# Fitting a minibinder to N5-carboxyaminoimidazole ribonucleotide mutase

A glutamine that offers its backbone for hydrogen bonding marks this site on the target, N5-carboxyaminoimidazole ribonucleotide mutase. An 87-residue minibinder lays two helices across the largely nonpolar surface around it. All structures and binding effects here come from computation, not from experiment.

Target sequence: MRPSSGSTSRARATVATSPPSEASVSAAEPPLVGILVGSESDRERMQPALDELESHGIAHELEVRSAHRTPDAVAEYCRGARGRGLRVLIAGAGLAAALPGVAAAHTDLPVIGVPLRSSKSVLDGLDALLSIAQMPPGVPVACVGVDNARNAALLAVRILGG

Starting binder: GELEEFKEHLKEFDKMHKSMYRILAAFVKIRGPEHSEEEWRKFTKQFVKDLARTYFFDLKGKVVNEEMEKELEKFAEKVWEEVKSGQ

Folding the sequences together gives this model.
Amino acid sequence: MRPSSGSTSRARATVATSPPSEASVSAAEPPLVGILVGSESDRERMQPALDELESHGIAHELEVRSAHRTPDAVAEYCRGARGRGLRVLIAGAGLAAALPGVAAAHTDLPVIGVPLRSSKSVLDGLDALLSIAQMPPGVPVACVGVDNARNAALLAVRILGG
Amino acid sequence: GELEEFKEHLKEFDKMHKSMYRILAAFVKIRGPEHSEEEWRKFTKQFVKDLARTYFFDLKGKVVNEEMEKELEKFAEKVWEEVKSGQ
Repeated sequence: MRPSSGSTSRARATVATSPPSEASVSAAEPPLVGILVGSESDRERMQPALDELESHGIAHELEVRSAHRTPDAVAEYCRGARGRGLRVLIAGAGLAAALPGVAAAHTDLPVIGVPLRSSKSVLDGLDALLSIAQMPPGVPVACVGVDNARNAALLAVRILGG
Repeated sequence: GELEEFKEHLKEFDKMHKSMYRILAAFVKIRGPEHSEEEWRKFTKQFVKDLARTYFFDLKGKVVNEEMEKELEKFAEKVWEEVKSGQ
């Protein structure tokens, strides 16, 4: 594993006497990983992925878009993703977990699906897993284990580093 | 028309997902006492409808209209009967 390179160095904060050219860019970089969830309630379920990406210094964003209620918004986000600099999408969803598949249908970026348990489900997250893994030919989605957002992030790190 | 296209979509969905139905049937059998039959039925039908609706959008770029929803409801009930029977 390589150590961090000079590309990860933060610009030094400078004195405020003039626009500081040495005060380099804030810690925020254009995101390389986009994380989608279908509802605000799933946001914290993806926190292990956010934590893992942060620990690797990988710029990321998390967006809420419902595949069931607002499929056009998911499609629009995914179609523009490469143009915004995104390299990998991670999509977390429960129940009939359509979000990863809808995302994959609208981008050529790799999409990693995270099946999430839902208290409304009688299948304990296997419904989400089947929904993600059983996408038809032509709609490729990688799938990690139920509630394993961390592994989705680790896979994204490999895609970016590899 | 579009309704006929949707009916063909459901036939393709059905062929593609026979293994999924068998997995669902195994869950209903093994975990049956944990929930009422009506709970299993409602969940199974909603799950199938949501997935088929999404595939139609993904594959055809079209949303399901009211007429198609009636066909989808009939289809989901048929899937539930297959799941319930263990076929």

Each step makes one replacement in the working design, the best binder so far.

## L24D

Does L24D improve complementarity with the target? No, predicted binding worsens. In binder helix 1, L24 rests against target L123, while the aspartate variant has no reliably modelled pose. A charge probably suits this nonpolar neighbour poorly.

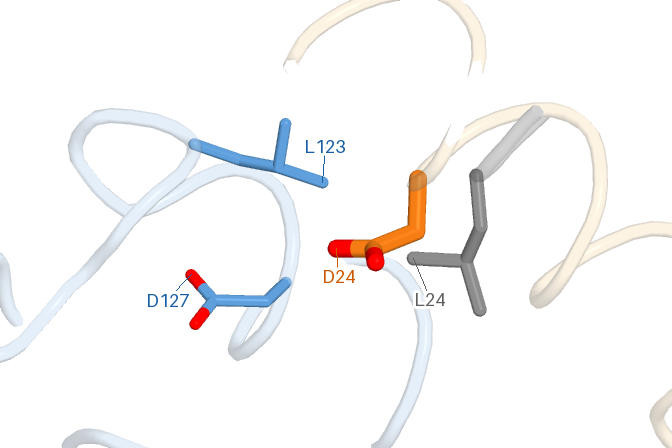
L24D, with the old side chain in gray, the new in orange, and target L123 and D127 in blue. In every panel, a dashed line is a polar contact in that particular model; the text follows the consensus of the predictions, so the two can differ.

## H35S

Is complex formation favoured or disfavoured by H35S? Neither, by prediction. This binder loop position loses its contact with target V122. New contacts from binder W40 to target L123, and from binder Y55 to the target's S131 backbone, may compensate. H35 stays.

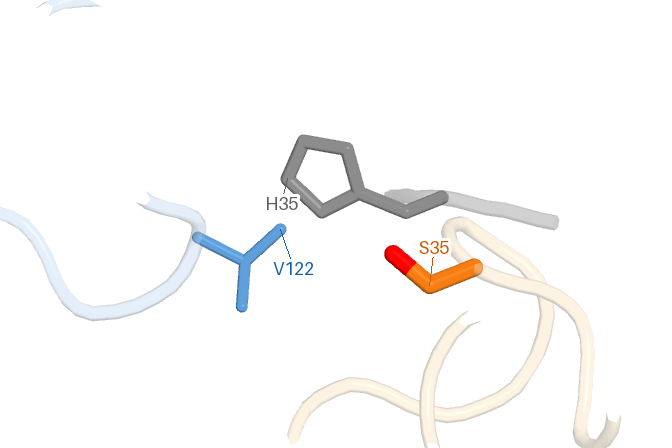
H35S beside target V122.

## F47I

How does F47I fare against the working design? It is predicted to fare worse. F47, in binder helix 2, lies against target A96 and D127. The isoleucine variant cannot be placed with confidence, perhaps because a branched chain cannot replace the broad ring.

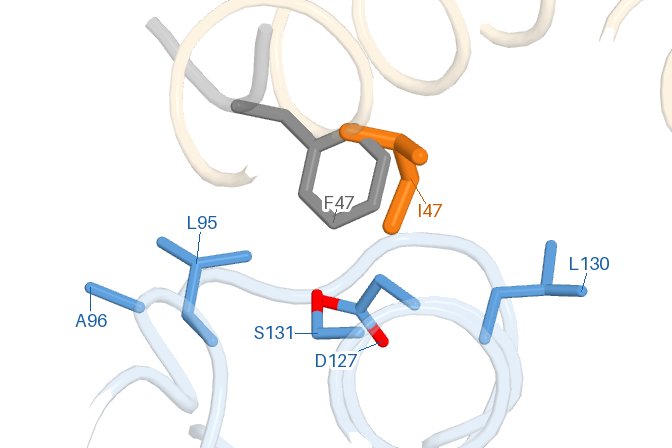
F47I with target A96, D127 and L130.

## L24P

Does L24P improve the fit? No, modelled binding weakens. The leucine that meets target L123 is gone, and the pose becomes uncertain. Proline lacks a backbone NH, so it may also distort helix 1.

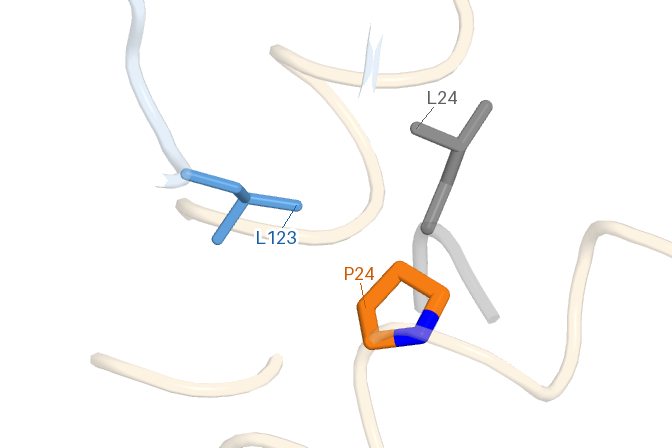
L24P beside target L123.

## D50S

Does D50S favour or disfavour the complex? Predicted formation is essentially unaffected. Both side chains merely graze target A96 from helix 2, which may explain the tolerance, although binder I23 loses touch with target L130. D50 stays.

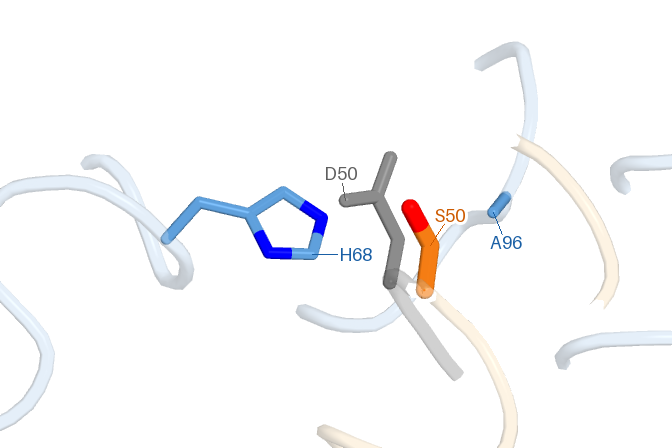
D50S near target H68 and A96.

## W40G

How does W40G compare with the working design? Its predicted binding is worse. The helix 2 tryptophan covers target V122, whereas the glycine variant finds no dependable pose. Losing the ring probably removes useful nonpolar surface and may loosen the helix.

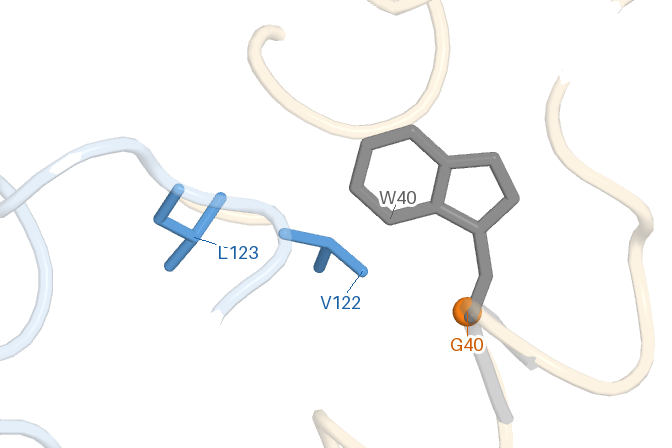
W40G laid onto the earlier design's pose, with target V122 and L123.

## I23W

Does I23W make the surfaces more complementary? No, computed binding worsens. Isoleucine in helix 1 meets target L130, and tryptophan may be too bulky there, though its pose is too uncertain to tell.

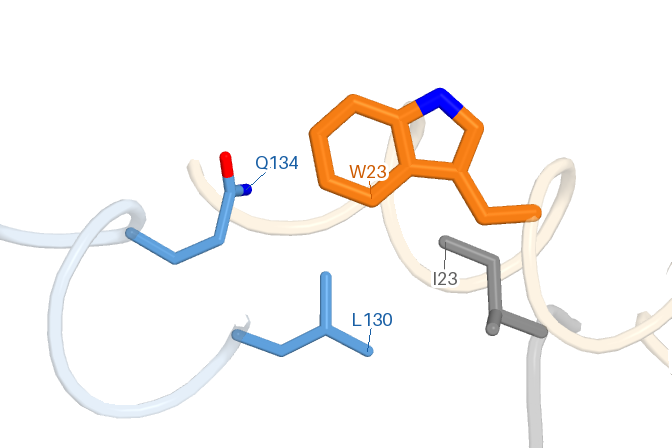
I23W near target L130 and Q134.

## F47E

Is association helped or hindered by F47E? Hindered, in the prediction. The ring against target A96 and D127 is removed, and no trustworthy pose emerges. As with isoleucine, the missing aromatic surface may matter, and glutamate could also repel D127.

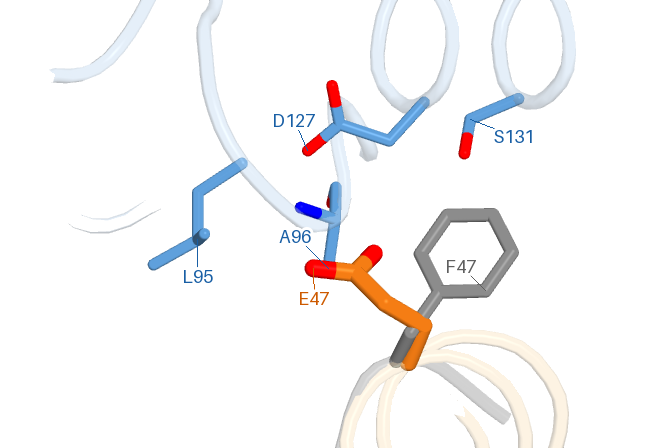
F47E with target A96, D127 and S131.

## Y55Q

How does the Y55Q variant fare? Better, by prediction, and it becomes the working design. In helix 2, glutamine keeps tyrosine's hydrogen bond to the target's Q134 backbone and its contact with P136, but loses M135. Binder L59 gains target G101, A105 and M135, suggesting that the slimmer donor lets the helix settle closer.

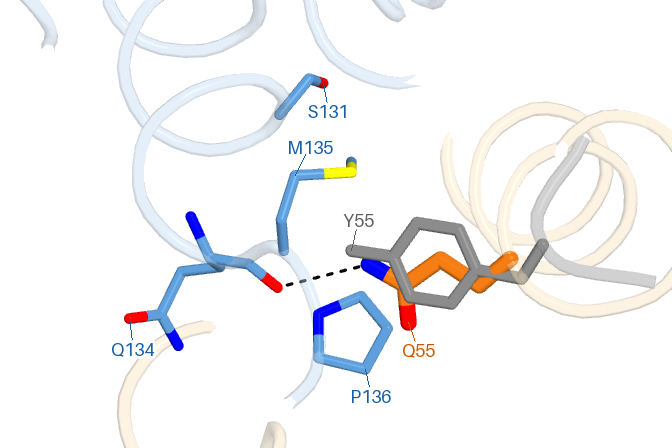
Y55Q with target Q134, M135 and P136.

## D58I

Does D58I improve complementarity at the interface? Yes, predicted binding improves, and the replacement is kept. In the working design, this helix 2 aspartate only brushes target H68, A98, V102 and H106. Isoleucine nestles against target G101, V102, M135 and V139, a nonpolar patch that probably prefers hydrocarbon to charge. Binder F57 gains target P71 and V102, while binder L59 gives up some contacts.

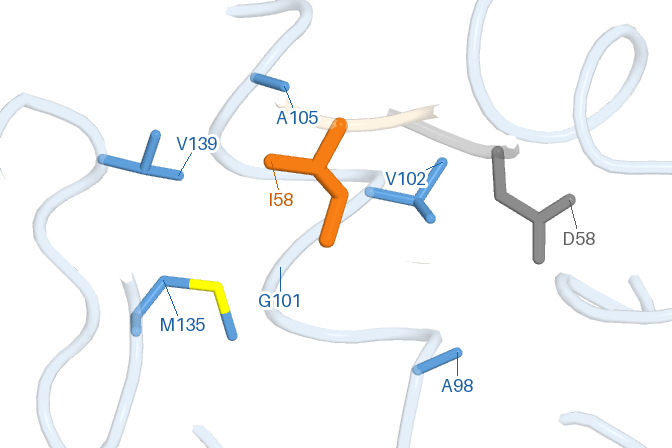
D58I, the old binder laid onto the new pose, with target G101, V102, M135 and V139.

## I23P

Is the complex favoured or disfavoured by I23P? Neither, as modelled. Proline loses isoleucine's contact with target L130, but binder L24 shifts onto it from target L123, and binder R31 forms a salt bridge with target D124. These adjustments may offset the loss. I23 stays.

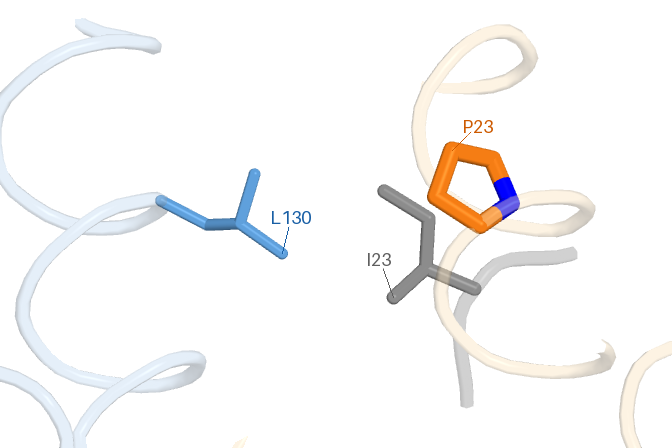
I23P beside target L130.

## F43G

How does F43G fare beside the working design? It is predicted to fare far better and is carried forward. The helix 2 phenylalanine presses on target S121, V122, L123 and D127, while glycine hardly reaches V122 and L123. Binder I23 moves from target L130 to L126, and binder L24 and R31 gain packing against target L130 and D124, respectively. Despite its contacts, the ring may have obstructed a better seating of helix 1.

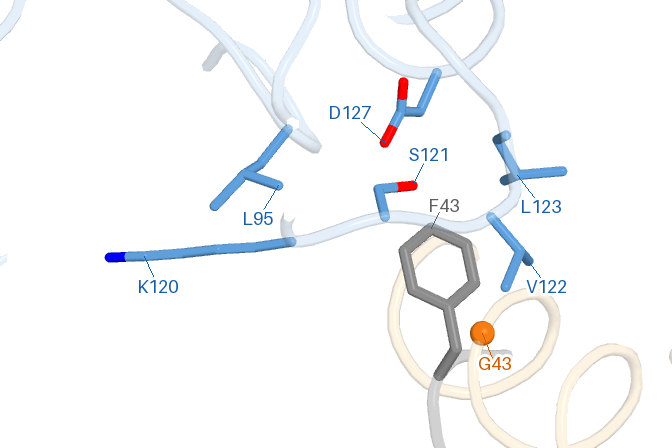
F43G with target S121, V122, L123 and D127.

## M20Y

Does M20Y give a better fit? No, expected binding worsens. In helix 1, tyrosine keeps methionine's contact with target L130 and adds Q134. However, binder H17 loses its hydrogen bond to that glutamine, and binder L24 and I58 lose some packing. The rigid ring may displace its neighbours.

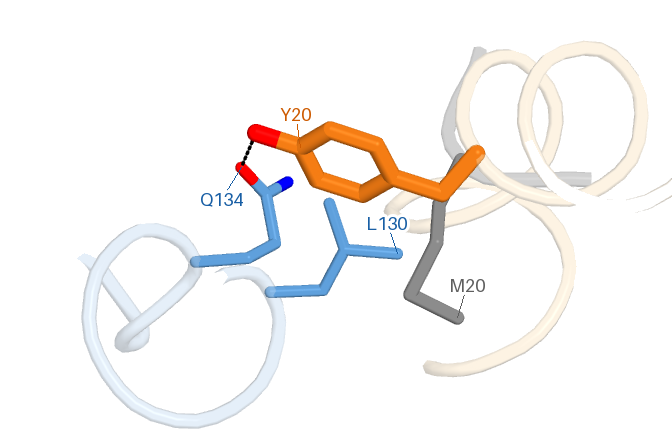
M20Y with target L130 and Q134.

## R31K

Does R31K help or hinder complex formation? Neither, in the prediction. The helix 1 arginine forms a salt bridge with target D124, while lysine makes no lasting contact. The bridge may be worth little because water competes for both charges. R31 stays.

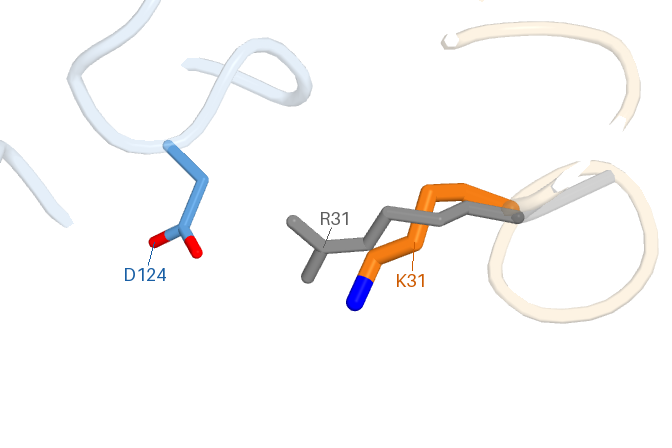
R31K near target D124.

## M16F

How does the M16F variant compare? It is predicted to fare about equally. From helix 1, methionine touches target P136, while phenylalanine spreads across M135, P136 and P137. The contacts do not explain why wider coverage brings no gain. M16 stays.

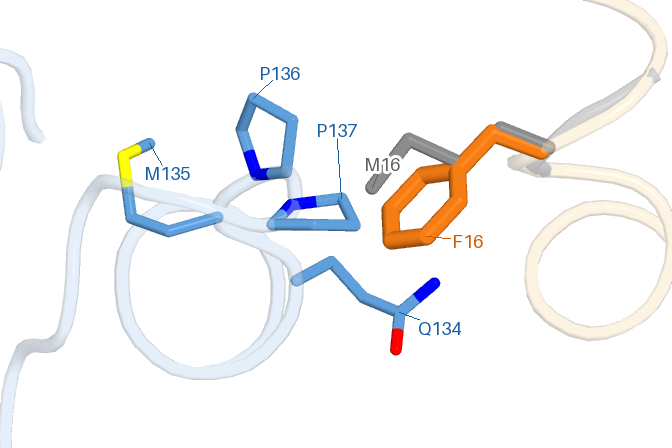
M16F with target M135, P136 and P137.

## D50E

Does D50E improve the match to the target? No, computed binding is about unchanged. Aspartate now rests on target A96, and the longer glutamate keeps that contact and adds a hydrogen bond to target H68. As serine also suggested, this position seems tolerant. D50 stays.

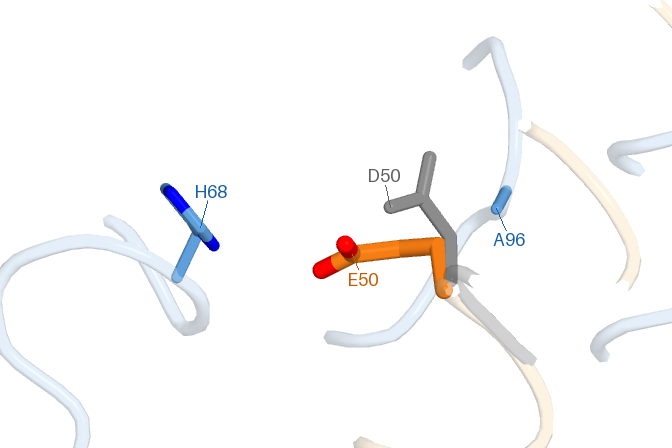
D50E with target H68 and A96.

## F27I

Is association favoured or disfavoured by F27I? Disfavoured, by prediction. The helix 1 ring spans target L123 and L126, but isoleucine reaches only L126. Binder L24 also loses target L130. The ring's reach seems to matter more than the contacts that binder I23 and R31 pick up.

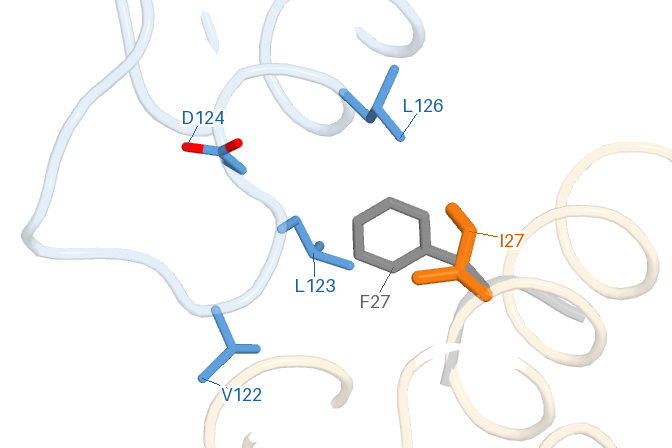
F27I with target L123 and L126.

## E39F

How does E39F fare against the working design? Far worse, in the prediction. The helix 2 glutamate skims target V122, and phenylalanine packs against it. Yet binder R31 loses its salt bridge to target D124, and binder L24 loses target L130. Since R31K suggests the bridge is dispensable, a broader shift in seating is the likelier cause.

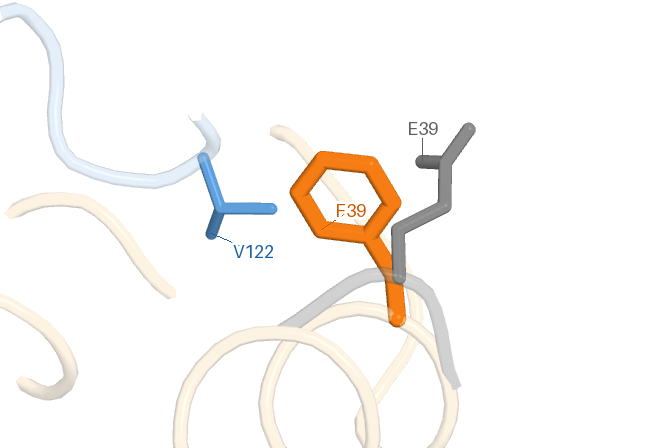
E39F beside target V122.

## F43G, Y55Q and D58I together

The best design carries these three replacements. It has a confidently modelled interface and is predicted to bind far better than the start.

Final binder: GELEEFKEHLKEFDKMHKSMYRILAAFVKIRGPEHSEEEWRKGTKQFVKDLARTQFFILKGKVVNEEMEKELEKFAEKVWEEVKSGQ

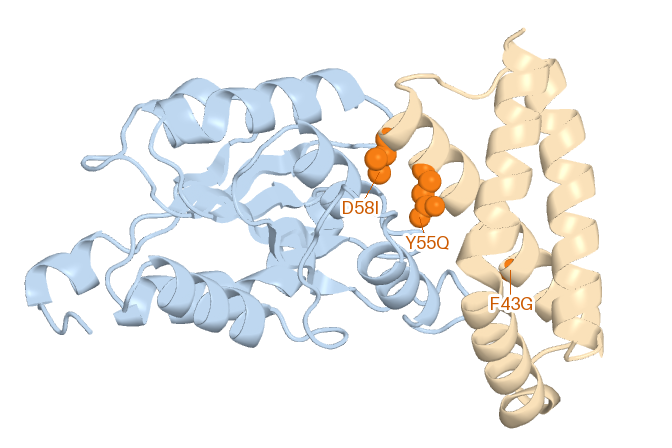
The final complex, with the target in pale blue, the binder in pale orange and side chains that differ from the start as orange spheres.

What does this target want from a binder? In helix 1, the predictions favour nonpolar side chains against target L123, L126 and L130: flexible M20, leucine at 24 and a ring at 27. In helix 2, they favour aromatic W40 on target V122, aromatic F47 by target A96, and I58 on the patch around target V102 and M135. The target's Q134 takes hydrogen bonds from binder H17 and Q55, with glutamine preferred to tyrosine at 55.

The predictions disfavour phenylalanine at binder positions 39 and 43, beside the target's V122 loop, where leaving room appears to help. They also disfavour large rings at binder positions 20 and 23, negative charge at 24, 47 and 58, and proline at 24. Extra contacts at 16 and 50 bring no predicted benefit, so a side chain is best judged by how the whole interface settles around it.